A minibinder against a bacterial DUF2452 domain-containing protein

The starting design is a three-helix, 76-residue minibinder that sits mainly against strands and loops of its target, a bacterial DUF2452 domain-containing protein.

Target sequence: MSLKIKGILQKINFIETDMDLHKQILVSIPSHEKTEIKAIISRIADKKQQIHELRQKIKQIDEDEYNKIIAIENSVLTFRQIAKDKQFTQVNTLNESGVCFITFIDGTRLDCLVTAKEENGNWTVLTLEGETKEYPGELIK

Starting design: DFPSRLPRYRRMGRSDPLVRSVLEDMDEALAGVANALRDIKASGLSGGEKRREQAAVFALFRQLMALFEDMLRALD

Modelled complex:
Amino acid sequence: MSLKIKGILQKINFIETDMDLHKQILVSIPSHEKTEIKAIISRIADKKQQIHELRQKIKQIDEDEYNKIIAIENSVLTFRQIAKDKQFTQVNTLNESGVCFITFIDGTRLDCLVTAKEENGNWTVLTLEGETKEYPGELIK
Amino acid sequence: DFPSRLPRYRRMGRSDPLVRSVLEDMDEALAGVANALRDIKASGLSGGEKRREQAAVFALFRQLMALFEDMLRALD
């Protein structure tokens, strides 16, 4: 990724952070304060336009990189919506995928995803029950 | 593999705000997945329905982890 694109992405991140603060302010404003609500909505719309223009600059520099960034952002946004609503979309094409477990050296199995292999040699996992646990890596086959 | 590379990306995120932003999104997604899995376990669904829904959440998260890896590799 070019240094110019990294600089543009940094600008986008700053604008998005400021926009998120404005959204938090908007939620806290009493509904009868219509002038203040309109002002905040207008500022948010301006920031969305600024972000759009910056993304178009990335597209002009490297369209393949732009398409990759947009696809990743759309996938993350979709997952965030599911997590916020605590609802699930059943995946119709869900395969019987191979590994959702680890096997310990004593032969026992734990259904989990390995989320990190830490610098101290431990593995961090997320269990099917939603618990984050850490195990010494030498105990895992 | 990605779990082995994650400590290095965490170190990069201390000084690179784009890497840090991706890592923060990943942490938020992980927290949401953990909450969803716990809600399924606590639900009134049957055991078979619970396992199927938990597996679907795992499959979605695996796809997102692959996409987060792609983003971090692009920033590296």
């Amino acid at each position: 990724m070019s240094l110019k694109i990294k600089g543009i992405l940094q600008k986008i991140n700053f604008i998005e952070t400021d926009m998120d603060l404005h959204k938090q302010i908007l939620v806290s404003i009493p509904s009868h304060e219509k002038t203040e609500i309109k002002a905040i909505i207008s500022r948010i719309a301006d920031k969305k336009q600024q972000i759009h223009e910056l993304r178009q600059k990335i597209k002009q520099i490297d369209e393949d990189e732009y398409n990759k960034i947009i696809a990743i952002e759309n996938s993350v946004l979709t997952f965030r919506q599911i997590a916020k609503d605590k609802q699930f979309t059943q995946v119709n094409t869900l395969n019987e995928s191979g590994v959702c477990f680890i096997t310990f050296i004593d032969g026992t199995r734990l259904d989990c995803l390995v989320t990190a292999k830490e610098e101290n040699g431990n593995w961090t996992v997320l269990t099917l029950e939603g618990e984050t646990k850490e195990y010494p890596g030498e105990l895992i086959k | 593999d990605f779990p082995s590379r994650l400590p290095r990306y965490r170190r990069m995120g201390r000084s690179d705000p784009l890497v840090r932003s991706v890592l923060e999104d990943m942490d938020e997604a992980l927290a949401g997945v953990a909450n969803a899995l716990r809600d399924i376990k606590a639900s009134g669904l049957s055991g078979g329905e619970k396992r199927r829904e938990q597996a679907a959440v795992f499959a979605l998260f695996r796809q997102l982890m692959a996409l987060f890896e792609d983003m971090l590799r692009a920033l590296d």

At the binder's N-terminal end, D1, R10 and R11 form salt bridges with target K117, E118 and E119, while P3 lies along target V114 to K117. Binder L37 and F58 cover a hydrophobic patch around target L126 and L128, and binder R38 and Q54 hydrogen-bond to nearby target backbone.

Every structure and binding verdict here comes from computation, not experiment. Each round mutates the incumbent, the best design so far, and only improvements carry forward.

Round 1. Q: A34->Y: keep or toss, binding-wise? A: Toss; predicted binding worsens. The alanine only grazes target L126 and G130, and the tyrosine variant cannot be placed reliably. There may be too little room for a ring.

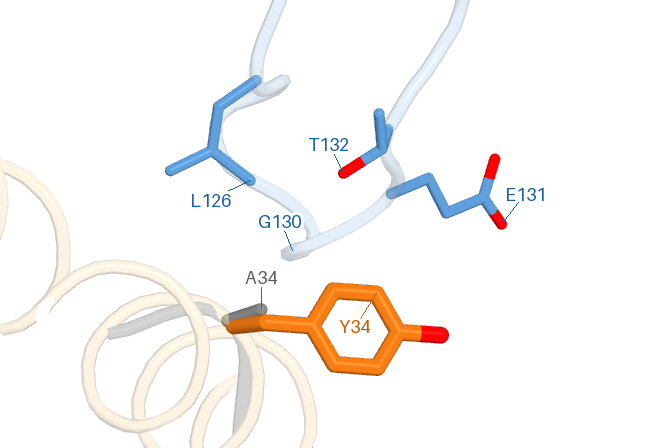
A34->Y near target L126 and G130, with the old side chain gray, the new one orange and target residues blue. Here and below, any dashes link polar atoms that lie close in one sampled model; the text counts only contacts that most of the models share.

Round 2. Q: Will the target be bound less tightly after D1->Y and L18->P? A: Yes, less tightly, by prediction. Tyrosine cannot keep D1's salt bridge to target K117. Binder L18 has no stable contact, but proline could disrupt helix 2. No dependable pose emerges, and either mutation could be responsible.

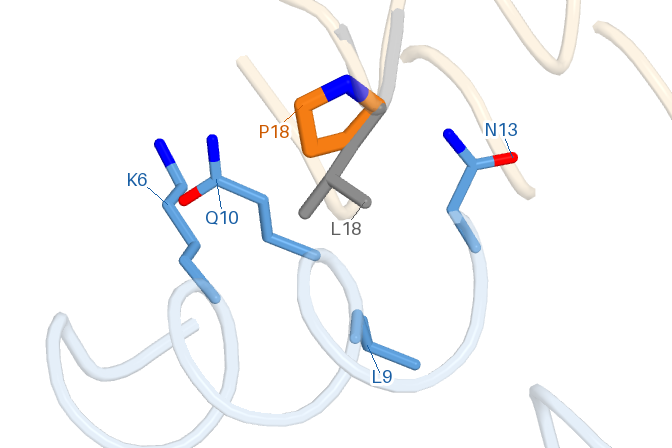
L18->P on the earlier pose, with target K6, L9, Q10 and N13.

Round 3. Q: How is the thermodynamic favourability of binding affected by F58->S and R62->Q? A: It is predicted to go down. F58 rests on target C112, L113 and L126 to L128, and R62 also touches that L113. The variant's placement is uncertain, but small, polar serine plausibly leaves this patch uncovered. Glutamine may share the blame.

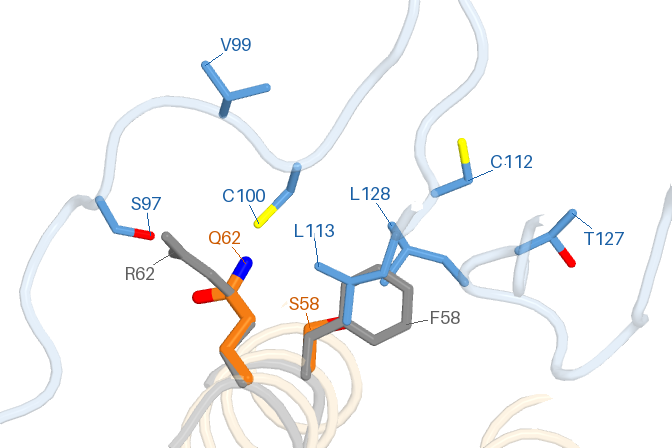
F58->S and R62->Q beside target C112, L113, T127 and L128.

Round 4. Q: Would ordering D25->Y with D70->Q give me a better binder than I have now? A: No, an equivalent one is predicted. Binder position 25 touches target V76 either way, and neither residue at 70 finds a lasting partner. The pose shifts, and binder F58 loses target L126.

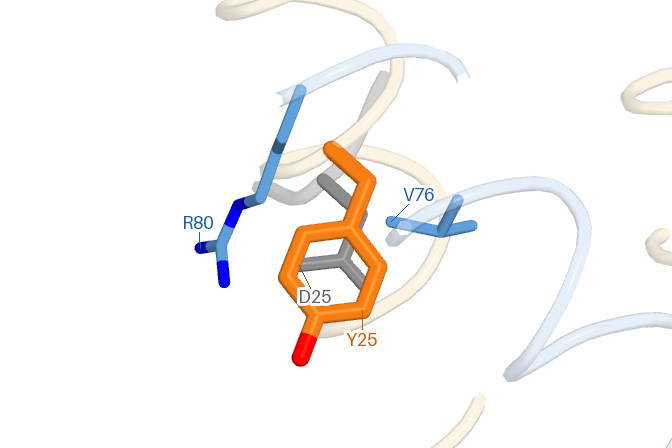
D25->Y beside target V76 and R80.

Round 5. Q: D39->E: keep or toss? A: Either; predicted binding is unaffected, so the incumbent stays. Although the pose moves, the charge is conserved and neither acid consistently touches the target.

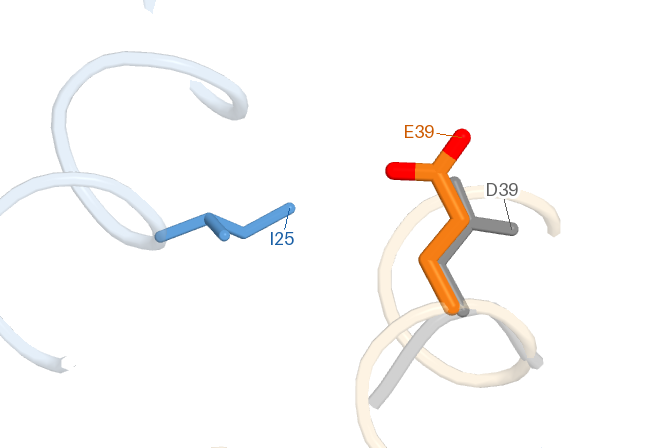
D39->E with target I25.

Round 6. Q: Will the target be bound less tightly after R11->K? A: No, about equally tightly, as modelled. Lysine retains the positive charge that pairs R11 with target E119, though the new pose is too uncertain to show whether the bridge survives.

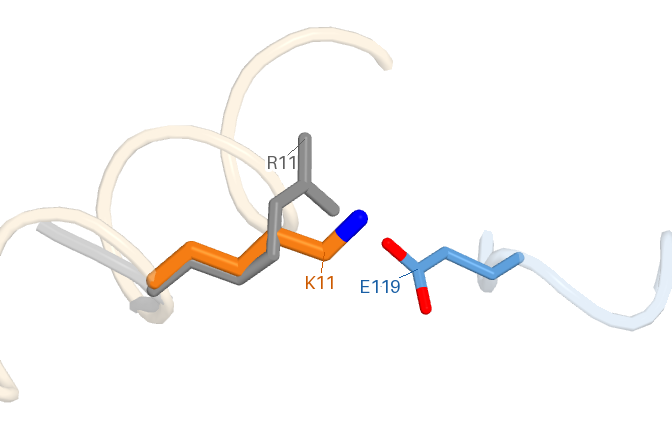
R11->K on the earlier pose, beside target E119.

Round 7. Q: How do S21->H, Q54->Y and A59->L affect the favourability of binding? A: It is computed to be essentially unaffected. In a different pose, tyrosine reproduces glutamine's packing and backbone hydrogen bond with target L128. The leucine adds a contact with target L94, while binder position 21 remains unengaged.

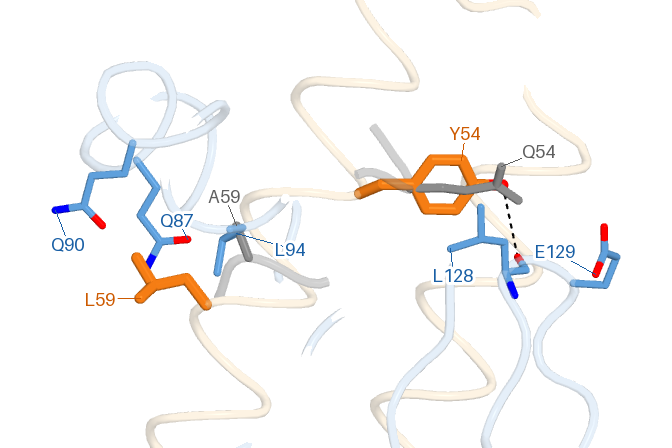
A59->L and Q54->Y with target Q90, L94 and L128.

Round 8. Q: Would ordering L37->F with L67->V give me a better binder? A: No, a comparable one is expected. L37 lies against target L126, L128 and G130, whereas binder L67 has no regular partner. Phenylalanine may preserve the hydrophobic cover, but there is no trustworthy pose to confirm it.

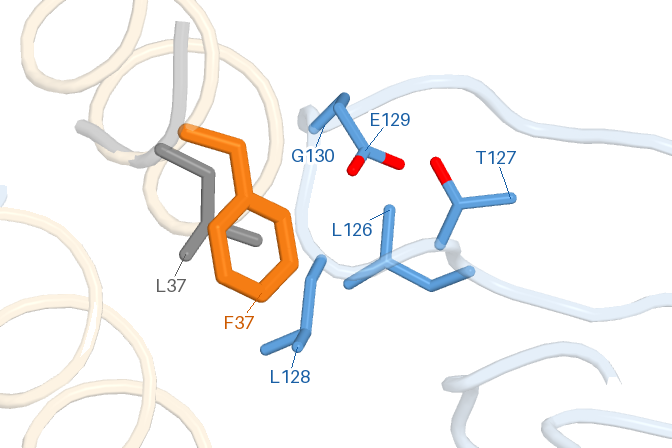
L37->F on the earlier pose, beside target L126 to G130.

Round 9. Q: V33->A: keep or toss? A: Keep; predicted binding improves, making this the incumbent. Valine only brushes target L126. With alanine the pose shifts, and binder A33, V57 and F61 all meet target F79. The smaller side chain probably lets helices 2 and 3 settle around that ring.

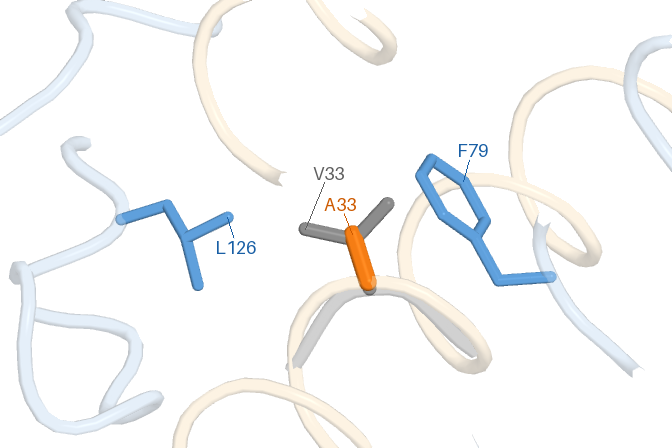
V33->A with target F79 and L126.

Round 10. Q: Will the target be bound less tightly after L37->K? A: Yes, far less tightly, by prediction. Leucine covers target L126, L128 and G130, and the lysine variant has no reliable placement. Since phenylalanine is tolerated here, the likely cost is burying a charge against nonpolar surface.

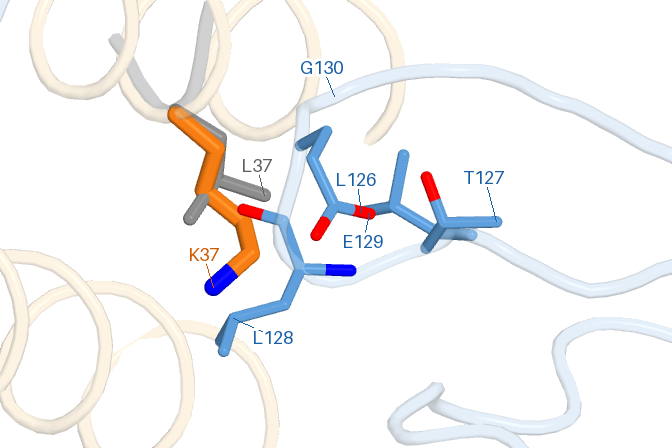
L37->K on the earlier pose, beside target L126 to G130.

Round 11. Q: How is the favourability of binding affected by A33->G, R38->M and F68->D? A: It goes down in the model. Glycine loses alanine's contact with target F79, and binder F61 leaves that ring too. Methionine touches target G130 but lacks arginine's hydrogen bond to its backbone. Binder position 68 stays unengaged. Both losses could matter, though no mutation is isolated.

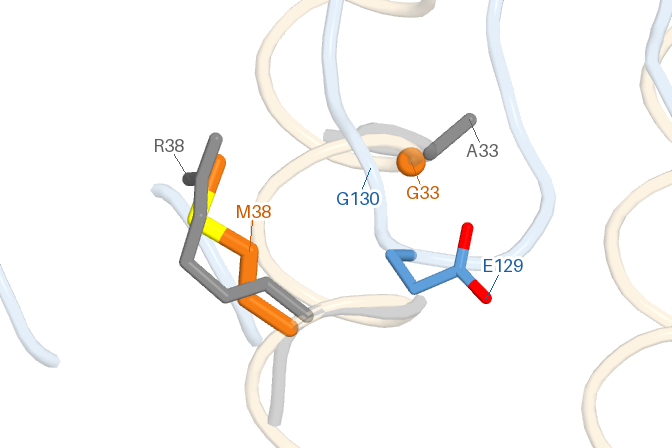
R38->M and A33->G with target E129 and G130.

Round 12. Q: Would ordering D70->K with R73->D give me a better binder? A: Yes, a far better one is predicted, and it becomes the incumbent. Neither old residue has a stable contact. In a shifted pose, K70 hydrogen-bonds to the backbone of target L26, V27 and I29 and rests on target S31 and I37. Lysine's charge should suit the exposed carbonyls where that helix ends. D73 only skims target K34, while binder S21 and E24 engage target K48. K70 looks central, but the credit belongs to the pair.

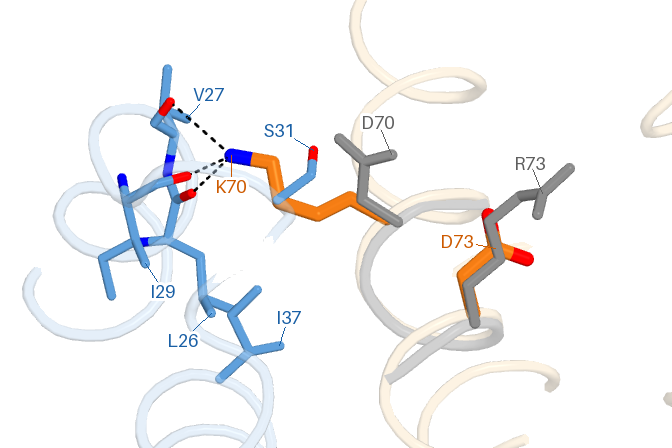
D70->K and R73->D with target L26, V27, I29, S31 and I37.

Round 13. Q: F58->I with L60->I: keep or toss? A: Either; predicted binding holds level, and the incumbent stays. I58 covers less than phenylalanine but retains target L113 and L126. Binder position 60 trades target I82 for D85 and T89, and binder F61 gains target L126, perhaps compensating.

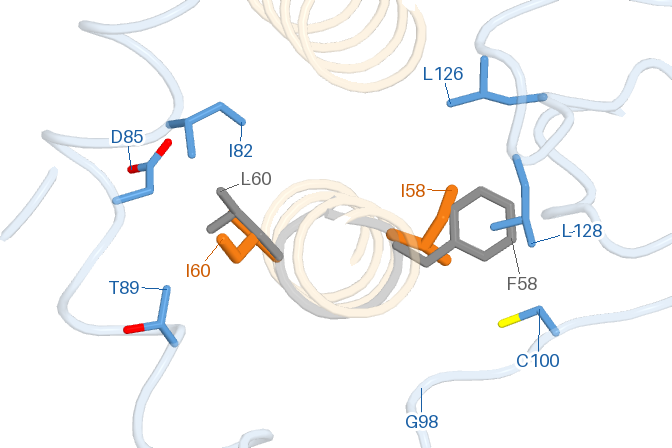
F58->I and L60->I with target I82, D85, T89 and L126.

Round 14. Q: Will the target be bound less tightly after P3->F, L6->I and L64->E? A: No, more tightly, as computed, and all three carry forward. F3 keeps proline's backbone hydrogen bond to target K117 while trading packing on that residue for T115. I6, like leucine, touches target A116. E64 gives up target F79, but binder A36 and I40 now meet target R80, and binder E53 forms a salt bridge to it. The gain may be partly indirect and cannot be assigned to one mutation.

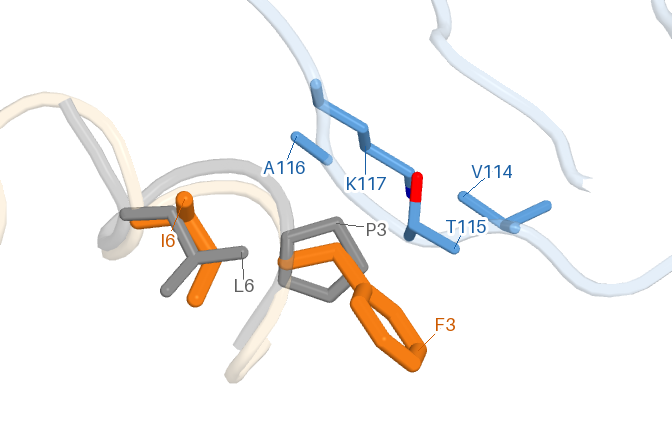
P3->F and L6->I along target V114 to K117.

Round 15. Q: How do S43->E and L60->V affect the favourability of binding? A: It is predicted to stay about level. Glutamate turns a glancing contact with target R80 into a salt bridge, while valine keeps target F79, I82 and A83 but loses K86. The effects may cancel, or both may be small.

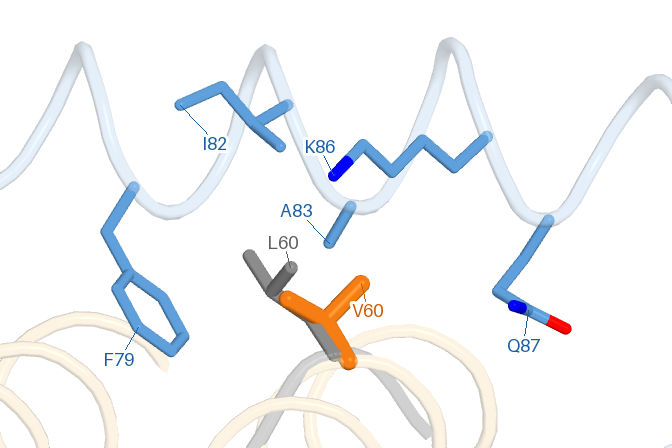
L60->V with target F79, I82, A83 and K86.

Round 16. Q: Would ordering F3->P with E24->D give me a better binder? A: No, an equivalent one, by prediction. Proline retains the backbone hydrogen bond to target K117, and the shorter aspartate loses the salt bridge to target K48. This suggests that neither the ring nor that bridge is essential.

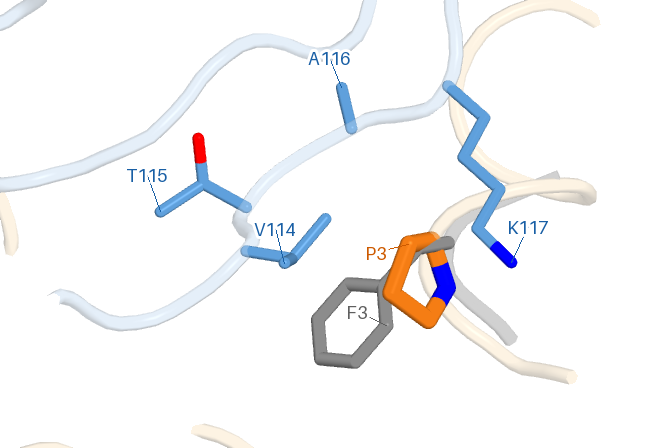
F3->P along target V114 to K117.

Round 17. Q: A36->D, S43->Y and Q54->W: keep or toss? A: Either; modelled binding is about the same. D36 replaces simple packing on target R80 with salt bridges to it and K84. Y43 loses serine's faint touch on target R80, and W54 still meets target L128 but drops the backbone hydrogen bond. The pose shifts, and gains may offset losses.

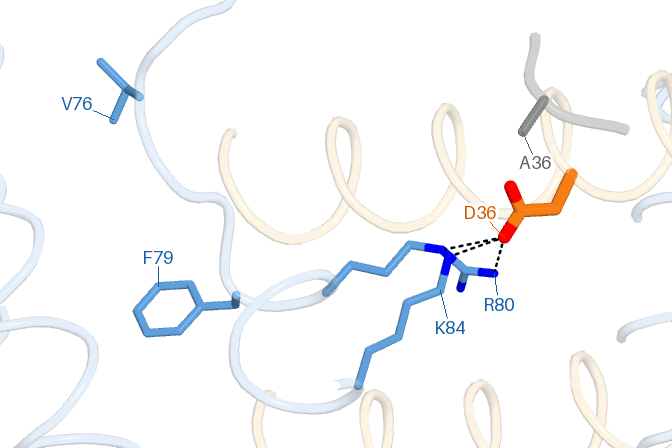
A36->D with target V76, F79, R80 and K84.

The best design is the incumbent from round 14, carrying P3->F, L6->I, V33->A, L64->E, D70->K and R73->D. Its interface is confidently modelled, and its predicted binding is far better than the starting design's.

Final design: DFFSRIPRYRRMGRSDPLVRSVLEDMDEALAGAANALRDIKASGLSGGEKRREQAAVFALFRQEMALFEKMLDALD

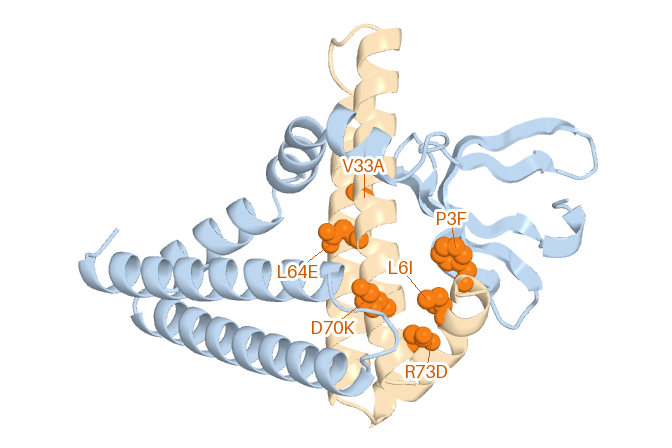
The final complex, with the target pale blue, the binder pale orange and side chains that differ from the start as orange spheres.

The predictions favour hydrophobic residues at binder positions 37 and 58, covering target L113, L126 and L128, and alanine at 33, joining binder V57, L60 and F61 around target F79. They favour binder K70, together with D73, reaching the helix end at target L26 to I29. Supporting hydrogen bonds run from binder R38 to target G130 and from the backbone of binder position 3 to target K117.

Above all, the predictions argue against lysine at binder position 37, and also against tyrosine at 34. Serine at 58, glycine at 33 and proline within helix 2 are suspect, although each appears only alongside other mutations. Variants adding further salt bridges to target R80 bring no predicted net gain.